The target is an Rrf2 family transcriptional regulator from Tetragenococcus.

Target sequence, with residues cited unprefixed: MMLFFFGKIIYGYYLSFKGEMVMRLKRSLEEAVYVLLILAKKEGDNPVKSYRISKQLGVSDSYLKKILRKLVLGGVVNSTSSKGGGFKLAKPIENIFMIDVYYAIEGKNSCVQLRNLAGQVFSSYDESKKVEDNMFGLFNESEQSFLNKLADYPLVKLMQ

Starting antibody Fv, with heavy (H:) and light (L:) chains each numbered sequentially: VH: QVQLVQSGAEVKKPGASVKVSCKASGYTFTDNSINWVRQAPGQGLEWIGVIEPDTNYKWLDQKFKDRVTITVDKSTSTAYMELSSLRSEDTAVYYCARGKGYRGPLEYWGQGTLVTVSS VL: EIVLTQSPATLSLSPGERATLSCRASESVKHYFINRFNWFQQKPGQPPKLLIHAASKLASGVPSRFSGSGSGTDFTLTISSLEPEDFAVYFCQQYSSAPRTFGGGTKVEIK

The predicted pose of the binder on its target:
Amino acid sequence: MMLFFFGKIIYGYYLSFKGEMVMRLKRSLEEAVYVLLILAKKEGDNPVKSYRISKQLGVSDSYLKKILRKLVLGGVVNSTSSKGGGFKLAKPIENIFMIDVYYAIEGKNSCVQLRNLAGQVFSSYDESKKVEDNMFGLFNESEQSFLNKLADYPLVKLMQ
Amino acid sequence: QVQLVQSGAEVKKPGASVKVSCKASGYTFTDNSINWVRQAPGQGLEWIGVIEPDTNYKWLDQKFKDRVTITVDKSTSTAYMELSSLRSEDTAVYYCARGKGYRGPLEYWGQGTLVTVSS
Amino acid sequence: EIVLTQSPATLSLSPGERATLSCRASESVKHYFINRFNWFQQKPGQPPKLLIHAASKLASGVPSRFSGSGSGTDFTLTISSLEPEDFAVYFCQQYSSAPRTFGGGTKVEIK
């Protein structure tokens, strides 16, 4: 189930029978996108200090450094460790795609996780396996479609 | 059937401009990108840039950024590429090609427009 | 930008022979799960024709004697048995990062 929030697409997971479970993108994903756009607009030879980014976004510097660490590990931001170190894009903004940010923040693990309950519903092994394979195929295809859209979207396109 | 039909060959003097058209048919024009590629005589292929008609998003290779303008007219399903300040090395066949999205393969190509720049 | 180097520049073969064309990228064109890499065929006076996309997927209407393989930086186009219409120039192309770039081409000619 998909949940929309303040004009942004927030992916809903699905409702459990005892309560609401909502699959949603991490809030830090949106903030990570803005970090990269800030760096792109100030792109020059000089790195940008974390506190200037955190001030502009209205978040704590410690929280922002957590996001920056993920972006560095994801290969979209470079950092300098010297006194007065800072951050800059690891590659031109036109070659940073939304999937790069998504994987850096959300991780590369699939969100498709099935309990494989068909054996409790169907007496035939072949029927149970067919249903499970079809359901897994549908959800995997849907996840791939989502990832393919992010892979085709350069961050620079947000600024047009 | 998908077709991309380009304007005819042009002969220009150095310093002039040329505007090449690419009329699309057989598909929903706003669902796909239009890419521009050129080929100098006896040379390889050189990508110029891309435009997405639905968003008007465009990106040009740095080599062309100051001299090329790419546009679309959604009402006529036509893309345009204008190259200014022509030089003899701009002599080439100019192609439009349809891609799906920003990074899609170039499945369909126009017939090409020869632009000759002679002094 | 990503440089594509094709080899050989010219391949002189007879109809019925197997053709193997190579293309090497200066950096990986694989973005997570997709090799963003194409092969094109071009005959004189014609636009390029897409043969292979995503390194190994045959484009619509392309005969099965064409196949693509490879990943990352090293790619191969194979024509299992050359037909007379296959004598042409072949270009590789990457679309992993802007600008899109093409190889210099391999001319497949009749020996």

Every structure and outcome here is a computed prediction, and nothing has been measured in a laboratory.

Problem: How do H:E52N in CDR-H2 and H:Y102G in CDR-H3 affect the starting design?

Solution: Predicted affinity falls sharply, so the start remains the incumbent, the best design so far. H:E52 forms a salt bridge with K157, while H:Y102 rests against F97 and P154. The mutant cannot be placed reliably. Losing both the charge and the ring is a plausible cause, though their shares are unknown.

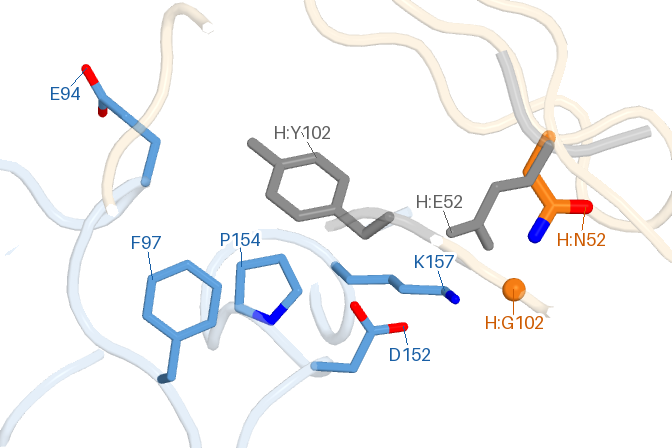
H:Y102G and H:E52N are laid onto the earlier pose near F97, P154 and K157, with old side chains gray, new ones orange and target residues blue. In every panel, a dashed line is a polar contact in that particular model; the description keeps to bonds found in a majority of the models.

Problem: What happens with H:G101D in CDR-H3, L:F33W in CDR-L1 and L:S97G in CDR-L3?

Solution: Predicted binding is much weaker, and the incumbent stays. Originally H:G101 grazes D152, L:F33 meets I99 and L147, and L:S97 touches N95. An aspartate beside D152 could be repelled, but the mutant has no dependable pose and no single replacement can be blamed.

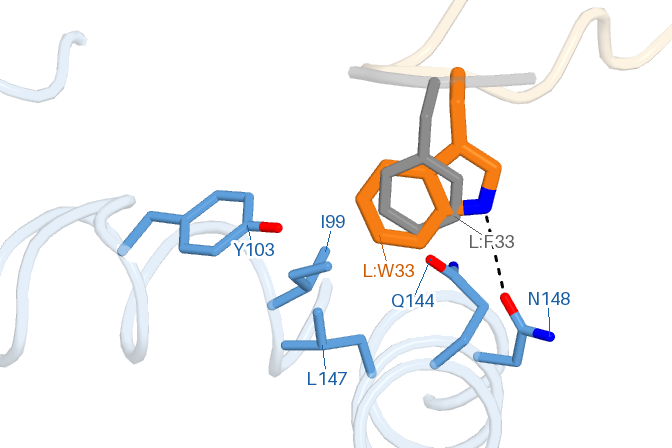
L:F33W is shown with I99, Y103, Q144 and L147.

Problem: What comes of combining H:G101V and H:Y102D with L:Y32F in CDR-L1?

Solution: The result is a predicted loss, and the mutant is dropped. L:Y32 lies against I99, D100, Y103 and K108 and hydrogen-bonds to D100. Phenylalanine lacks its hydroxyl, while CDR-H3 gives up a flexible glycine and the ring on F97. Any of these could matter, as the new pose is uncertain.

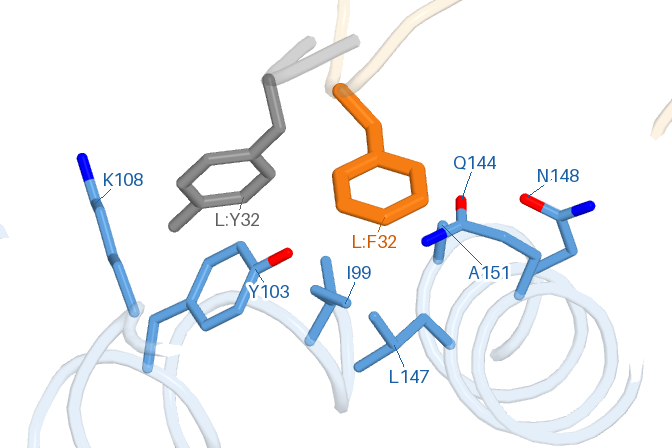
L:Y32F is shown with I99, Y103 and K108.

Problem: What does L:R36Y, in CDR-L1, do on its own?

Solution: Predicted affinity rises, and this mutant becomes the incumbent. Arginine and tyrosine both only brush A151, so the contacts do not explain the gain. A neutral ring may support the neighboring loops better than a flexible, charged side chain.

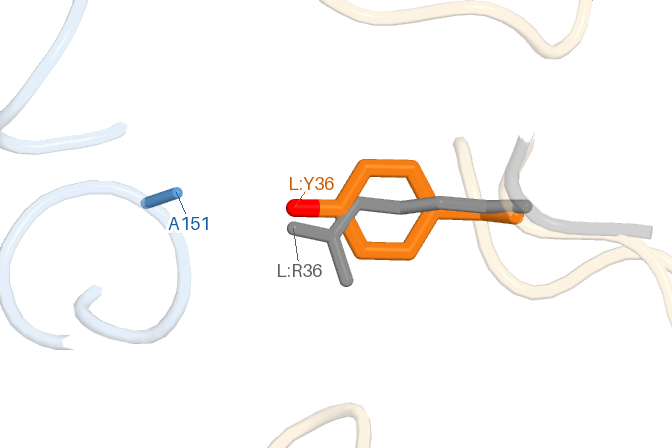
L:R36Y is shown with A151.

Problem: How does the design fare with H:E52W, L:F33L and the CDR-L3 replacement L:A98N?

Solution: It is far less likely to bind, by the model, so none is kept. In the incumbent, H:E52 pairs with K157, L:F33 touches I99, Q144 and L147, and the L:A98 backbone hydrogen-bonds to N95. Tryptophan cannot form a salt bridge and leucine offers less surface, but without a trustworthy pose these remain guesses.

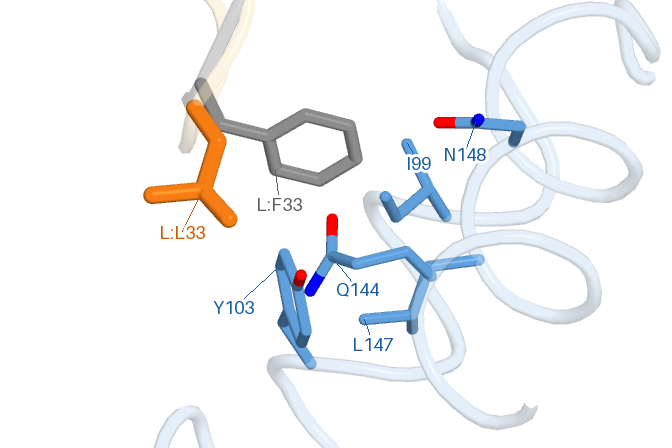
L:F33L is shown with I99, Q144 and L147.

Problem: What follows from H:K58Y in CDR-H2 together with L:S96W in CDR-L3?

Solution: A large predicted loss follows, leaving the incumbent in place. H:K58 hydrogen-bonds to Q160 through its backbone, and L:S96 just reaches F97. The bulky rings may crowd the interface or shift their loops, although the model settles on no clear pose.

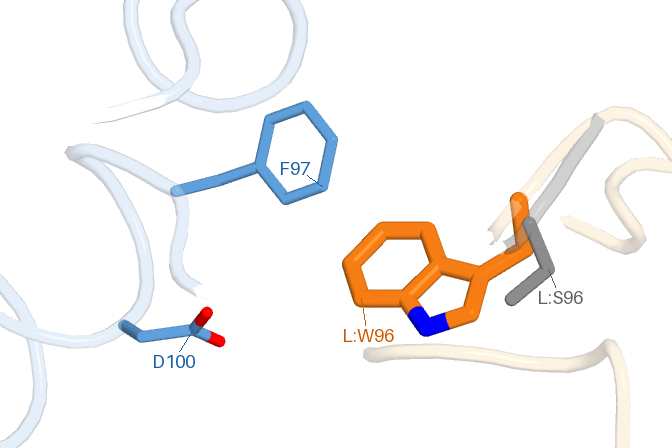
L:S96W is shown with F97 and D100.

Problem: What is the effect of H:Y57F in CDR-H2 with L:S97I?

Solution: Predicted binding is stronger, and both replacements enter the incumbent. H:F57 keeps the tyrosine's contacts with V156, K157 and Q160, and L:I97 still touches N95. Nearby, H:W59 gains V156, while H:Y102 adds a hydrogen bond to the E94 backbone and loses its packing against D152. More hydrophobic side chains may seat the loops better, but neither replacement is tested alone.

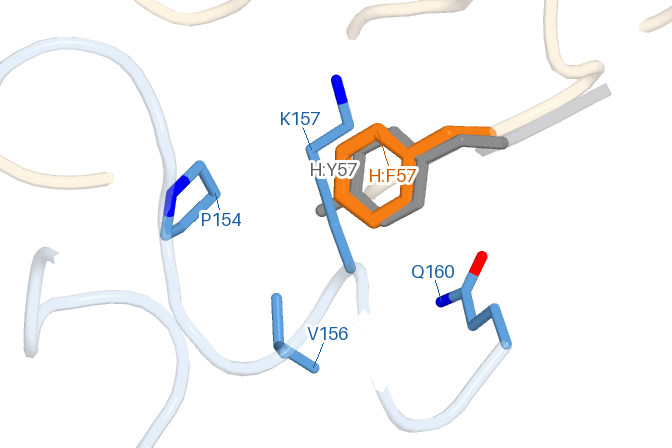
H:Y57F is shown with P154, V156, K157 and Q160.

Problem: How does H:G101K alone change things?

Solution: Predicted affinity falls steeply, and glycine stays. The glycine grazes D152, but lysine finds no lasting partner despite that nearby negative charge. H:Y102 and H:R103 both lose their backbone hydrogen bonds to D152, though H:R103 now leans against it. The loop probably needs glycine's small size or flexibility, which also fits the aspartate and valine mutants.

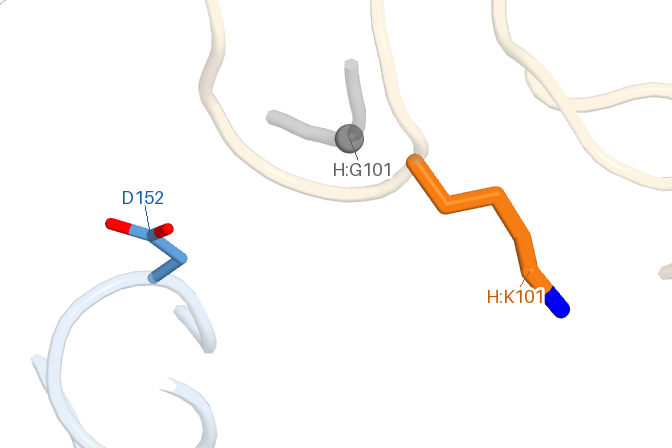
H:G101K is shown with D152.

Problem: What about H:G99A, another glycine replacement in CDR-H3?

Solution: Predicted affinity is essentially unchanged, and the incumbent stands. Neither residue holds a contact with the target, so this position seems to have room for a methyl group. The hydrogen bond from H:Y102 to the E94 backbone disappears at no evident cost.

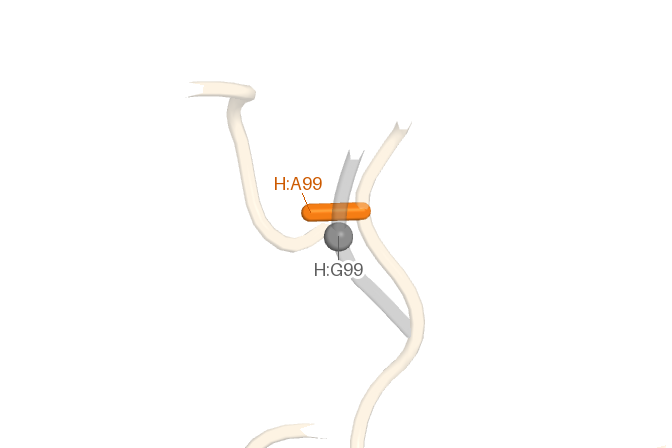
H:G99A is shown, with no target residue close enough to draw.

Problem: Where do H:E52D and L:F33Y lead?

Solution: Predicted binding is weaker, so both are discarded. The shorter H:D52 keeps the salt bridge to K157, and new packing joins H:T55 to K157 and H:Y102 to D152. L:Y33 trades the phenylalanine's packing against I99, Q144 and L147 for hydrogen bonds to Q144 and N148. These may be poor compensation for hydrophobic contact, though the aspartate could also contribute.

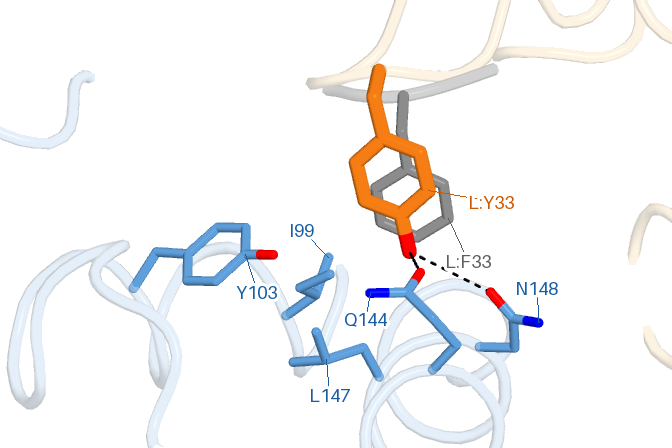
L:F33Y is shown with I99, Q144, L147 and N148.

Problem: What happens when the reversion H:F57Y accompanies L:A98G?

Solution: The predicted loss is large, and the incumbent holds. Both positions keep their contacts, yet H:K58 loses its backbone bond to Q160 and H:W59 leaves V156. The restored hydroxyl may shift CDR-H2, or glycine may loosen CDR-L3. Earlier incumbents carry H:Y57, so tyrosine itself is compatible with this site.

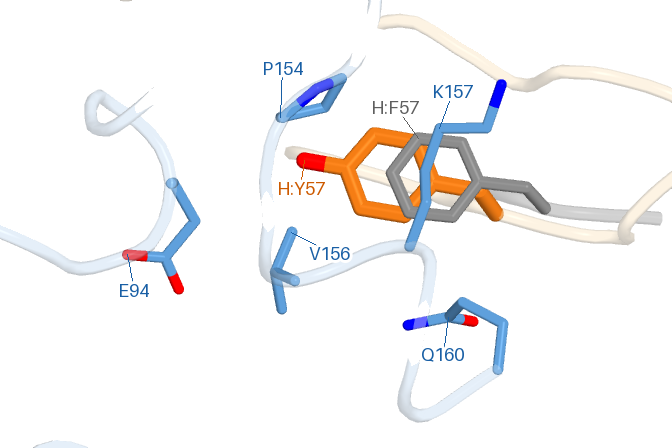
H:F57Y is shown with V156, K157 and Q160.

Problem: How does L:F33W fare alongside L:K57T in CDR-L2 and L:Y95T in CDR-L3?

Solution: The mutant is more likely to bind, by the model, and becomes the incumbent. L:W33 retains I99, Q144 and L147 and also reaches Y103. Positions L:57 and L:95 make no lasting target contact before or after. H:T55 gains K157 and H:F57 gains P154, while H:Y102 loses its bond to E94.

The broader ring plausibly covers the hydrophobic patch better, but the threonines could help indirectly. The earlier loss involving L:F33W may therefore reflect its companions or its background.

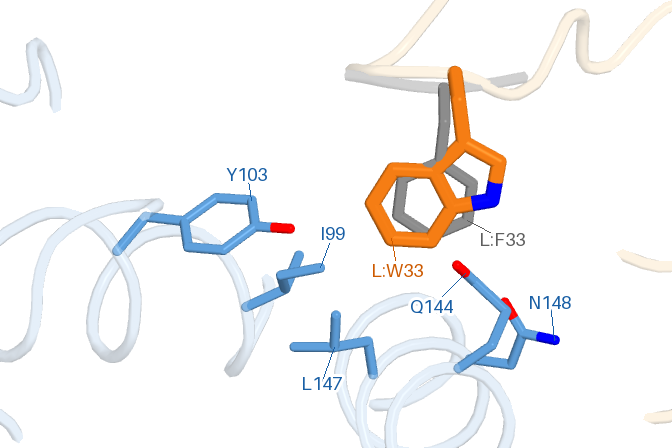
L:F33W is shown with I99, Y103, Q144 and L147.

Problem: What do H:E107D in CDR-H3, L:S96V and L:A98T do together?

Solution: Predicted binding stays about level, and none is adopted. Neither acid at H:107 engages the target, and L:V96 skims F97 as serine does. L:T98 preserves the hydrogen bond to N95, which uses the backbone and so needs no particular side chain.

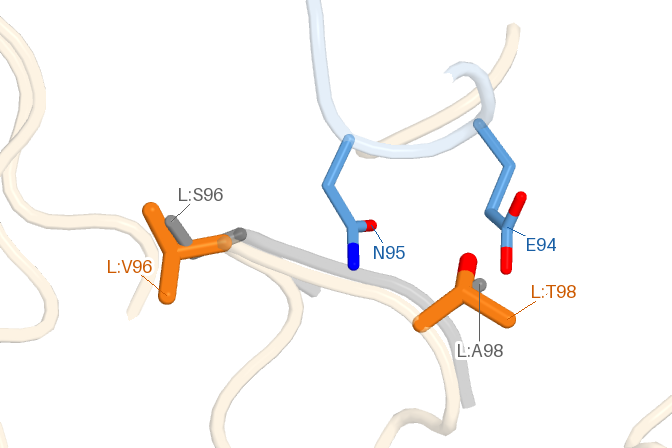
L:A98T and L:S96V are shown with E94 and N95.

Problem: What does H:Y102P do by itself?

Solution: Predicted affinity drops a long way, and tyrosine is retained. Proline keeps P154 but loses F97 and the backbone hydrogen bond to D152. H:W59 moves from V156 to F97 and P154. Proline has neither an aromatic ring nor a backbone NH, and the losses with glycine and aspartate here are consistent with the ring mattering.

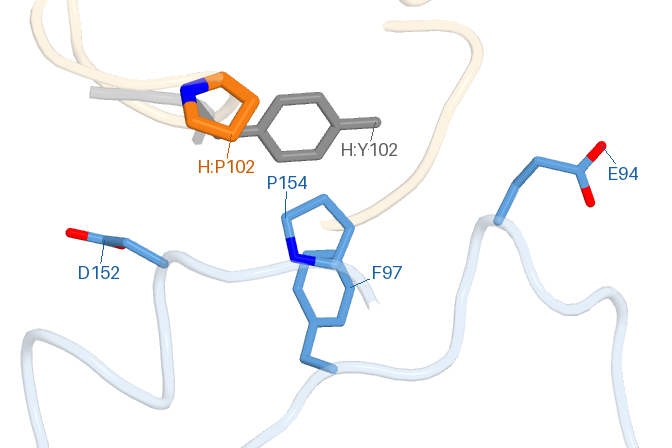
H:Y102P is shown with F97, D152 and P154.

Problem: How do L:S96V and L:A98T behave without H:E107D?

Solution: There is again no appreciable predicted change, so the incumbent remains. The faint touch on F97 and the backbone bond to N95 both persist. These positions appear to tolerate small branched side chains, and H:E107D seems not to have masked any effect.

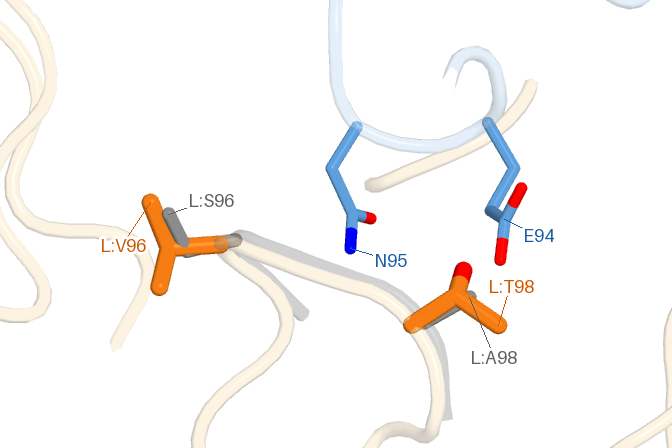
L:A98T and L:S96V are shown near E94 and N95.

Problem: What results from pairing L:A98T with H:N32Y in CDR-H1?

Solution: Predicted affinity holds roughly steady, and neither is carried forward. Position H:32 has no stable target contact with either residue. L:T98 keeps the bond to N95 and adds contact with E94, while H:F57 loses P154. These shifts may be minor or may offset each other.

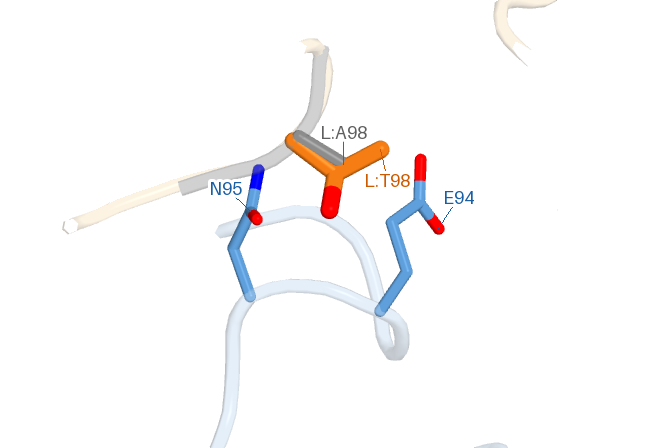
L:A98T is shown with E94 and N95.

The best design overall carries H:Y57F, L:F33W, L:R36Y, L:K57T, L:Y95T and L:S97I. Its predicted binding is much stronger than the start's, and its interface is modelled with confidence.

Final sequence: VH: QVQLVQSGAEVKKPGASVKVSCKASGYTFTDNSINWVRQAPGQGLEWIGVIEPDTNFKWLDQKFKDRVTITVDKSTSTAYMELSSLRSEDTAVYYCARGKGYRGPLEYWGQGTLVTVSS VL: EIVLTQSPATLSLSPGERATLSCRASESVKHYWINYFNWFQQKPGQPPKLLIHAASTLASGVPSRFSGSGSGTDFTLTISSLEPEDFAVYFCQQTSIAPRTFGGGTKVEIK

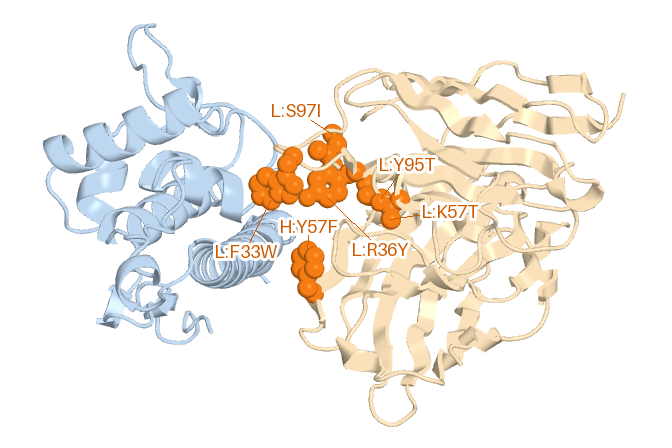
The final complex shows the target in pale blue, the binder in pale orange and the side chains that differ from the start as orange spheres.

Against this target, the predictions favor aromatic side chains on its hydrophobic patches: tryptophan at L:33 over I99, Y103 and L147, tyrosine at H:102 over F97 and P154, and H:F57 and H:W59 around V156. Polar anchors accompany them, with H:E52 opposite K157, and L:H31 and L:Y32 hydrogen-bonded to D100. At the margins, the predictions favor tyrosine at L:36 and accept isoleucine at L:97.

They also favor preserving the loop shapes that allow backbone hydrogen bonds from H:Y102 and H:R103 to D152, H:K58 to Q160 and L:A98 to N95. The clearest things to avoid are lysine in place of H:G101 and proline at H:102. Removing the charge at H:52, putting leucine or tyrosine at L:33, glycine at L:98, or bulky rings at H:58 and L:96 also looks risky, though that evidence comes only from combined replacements.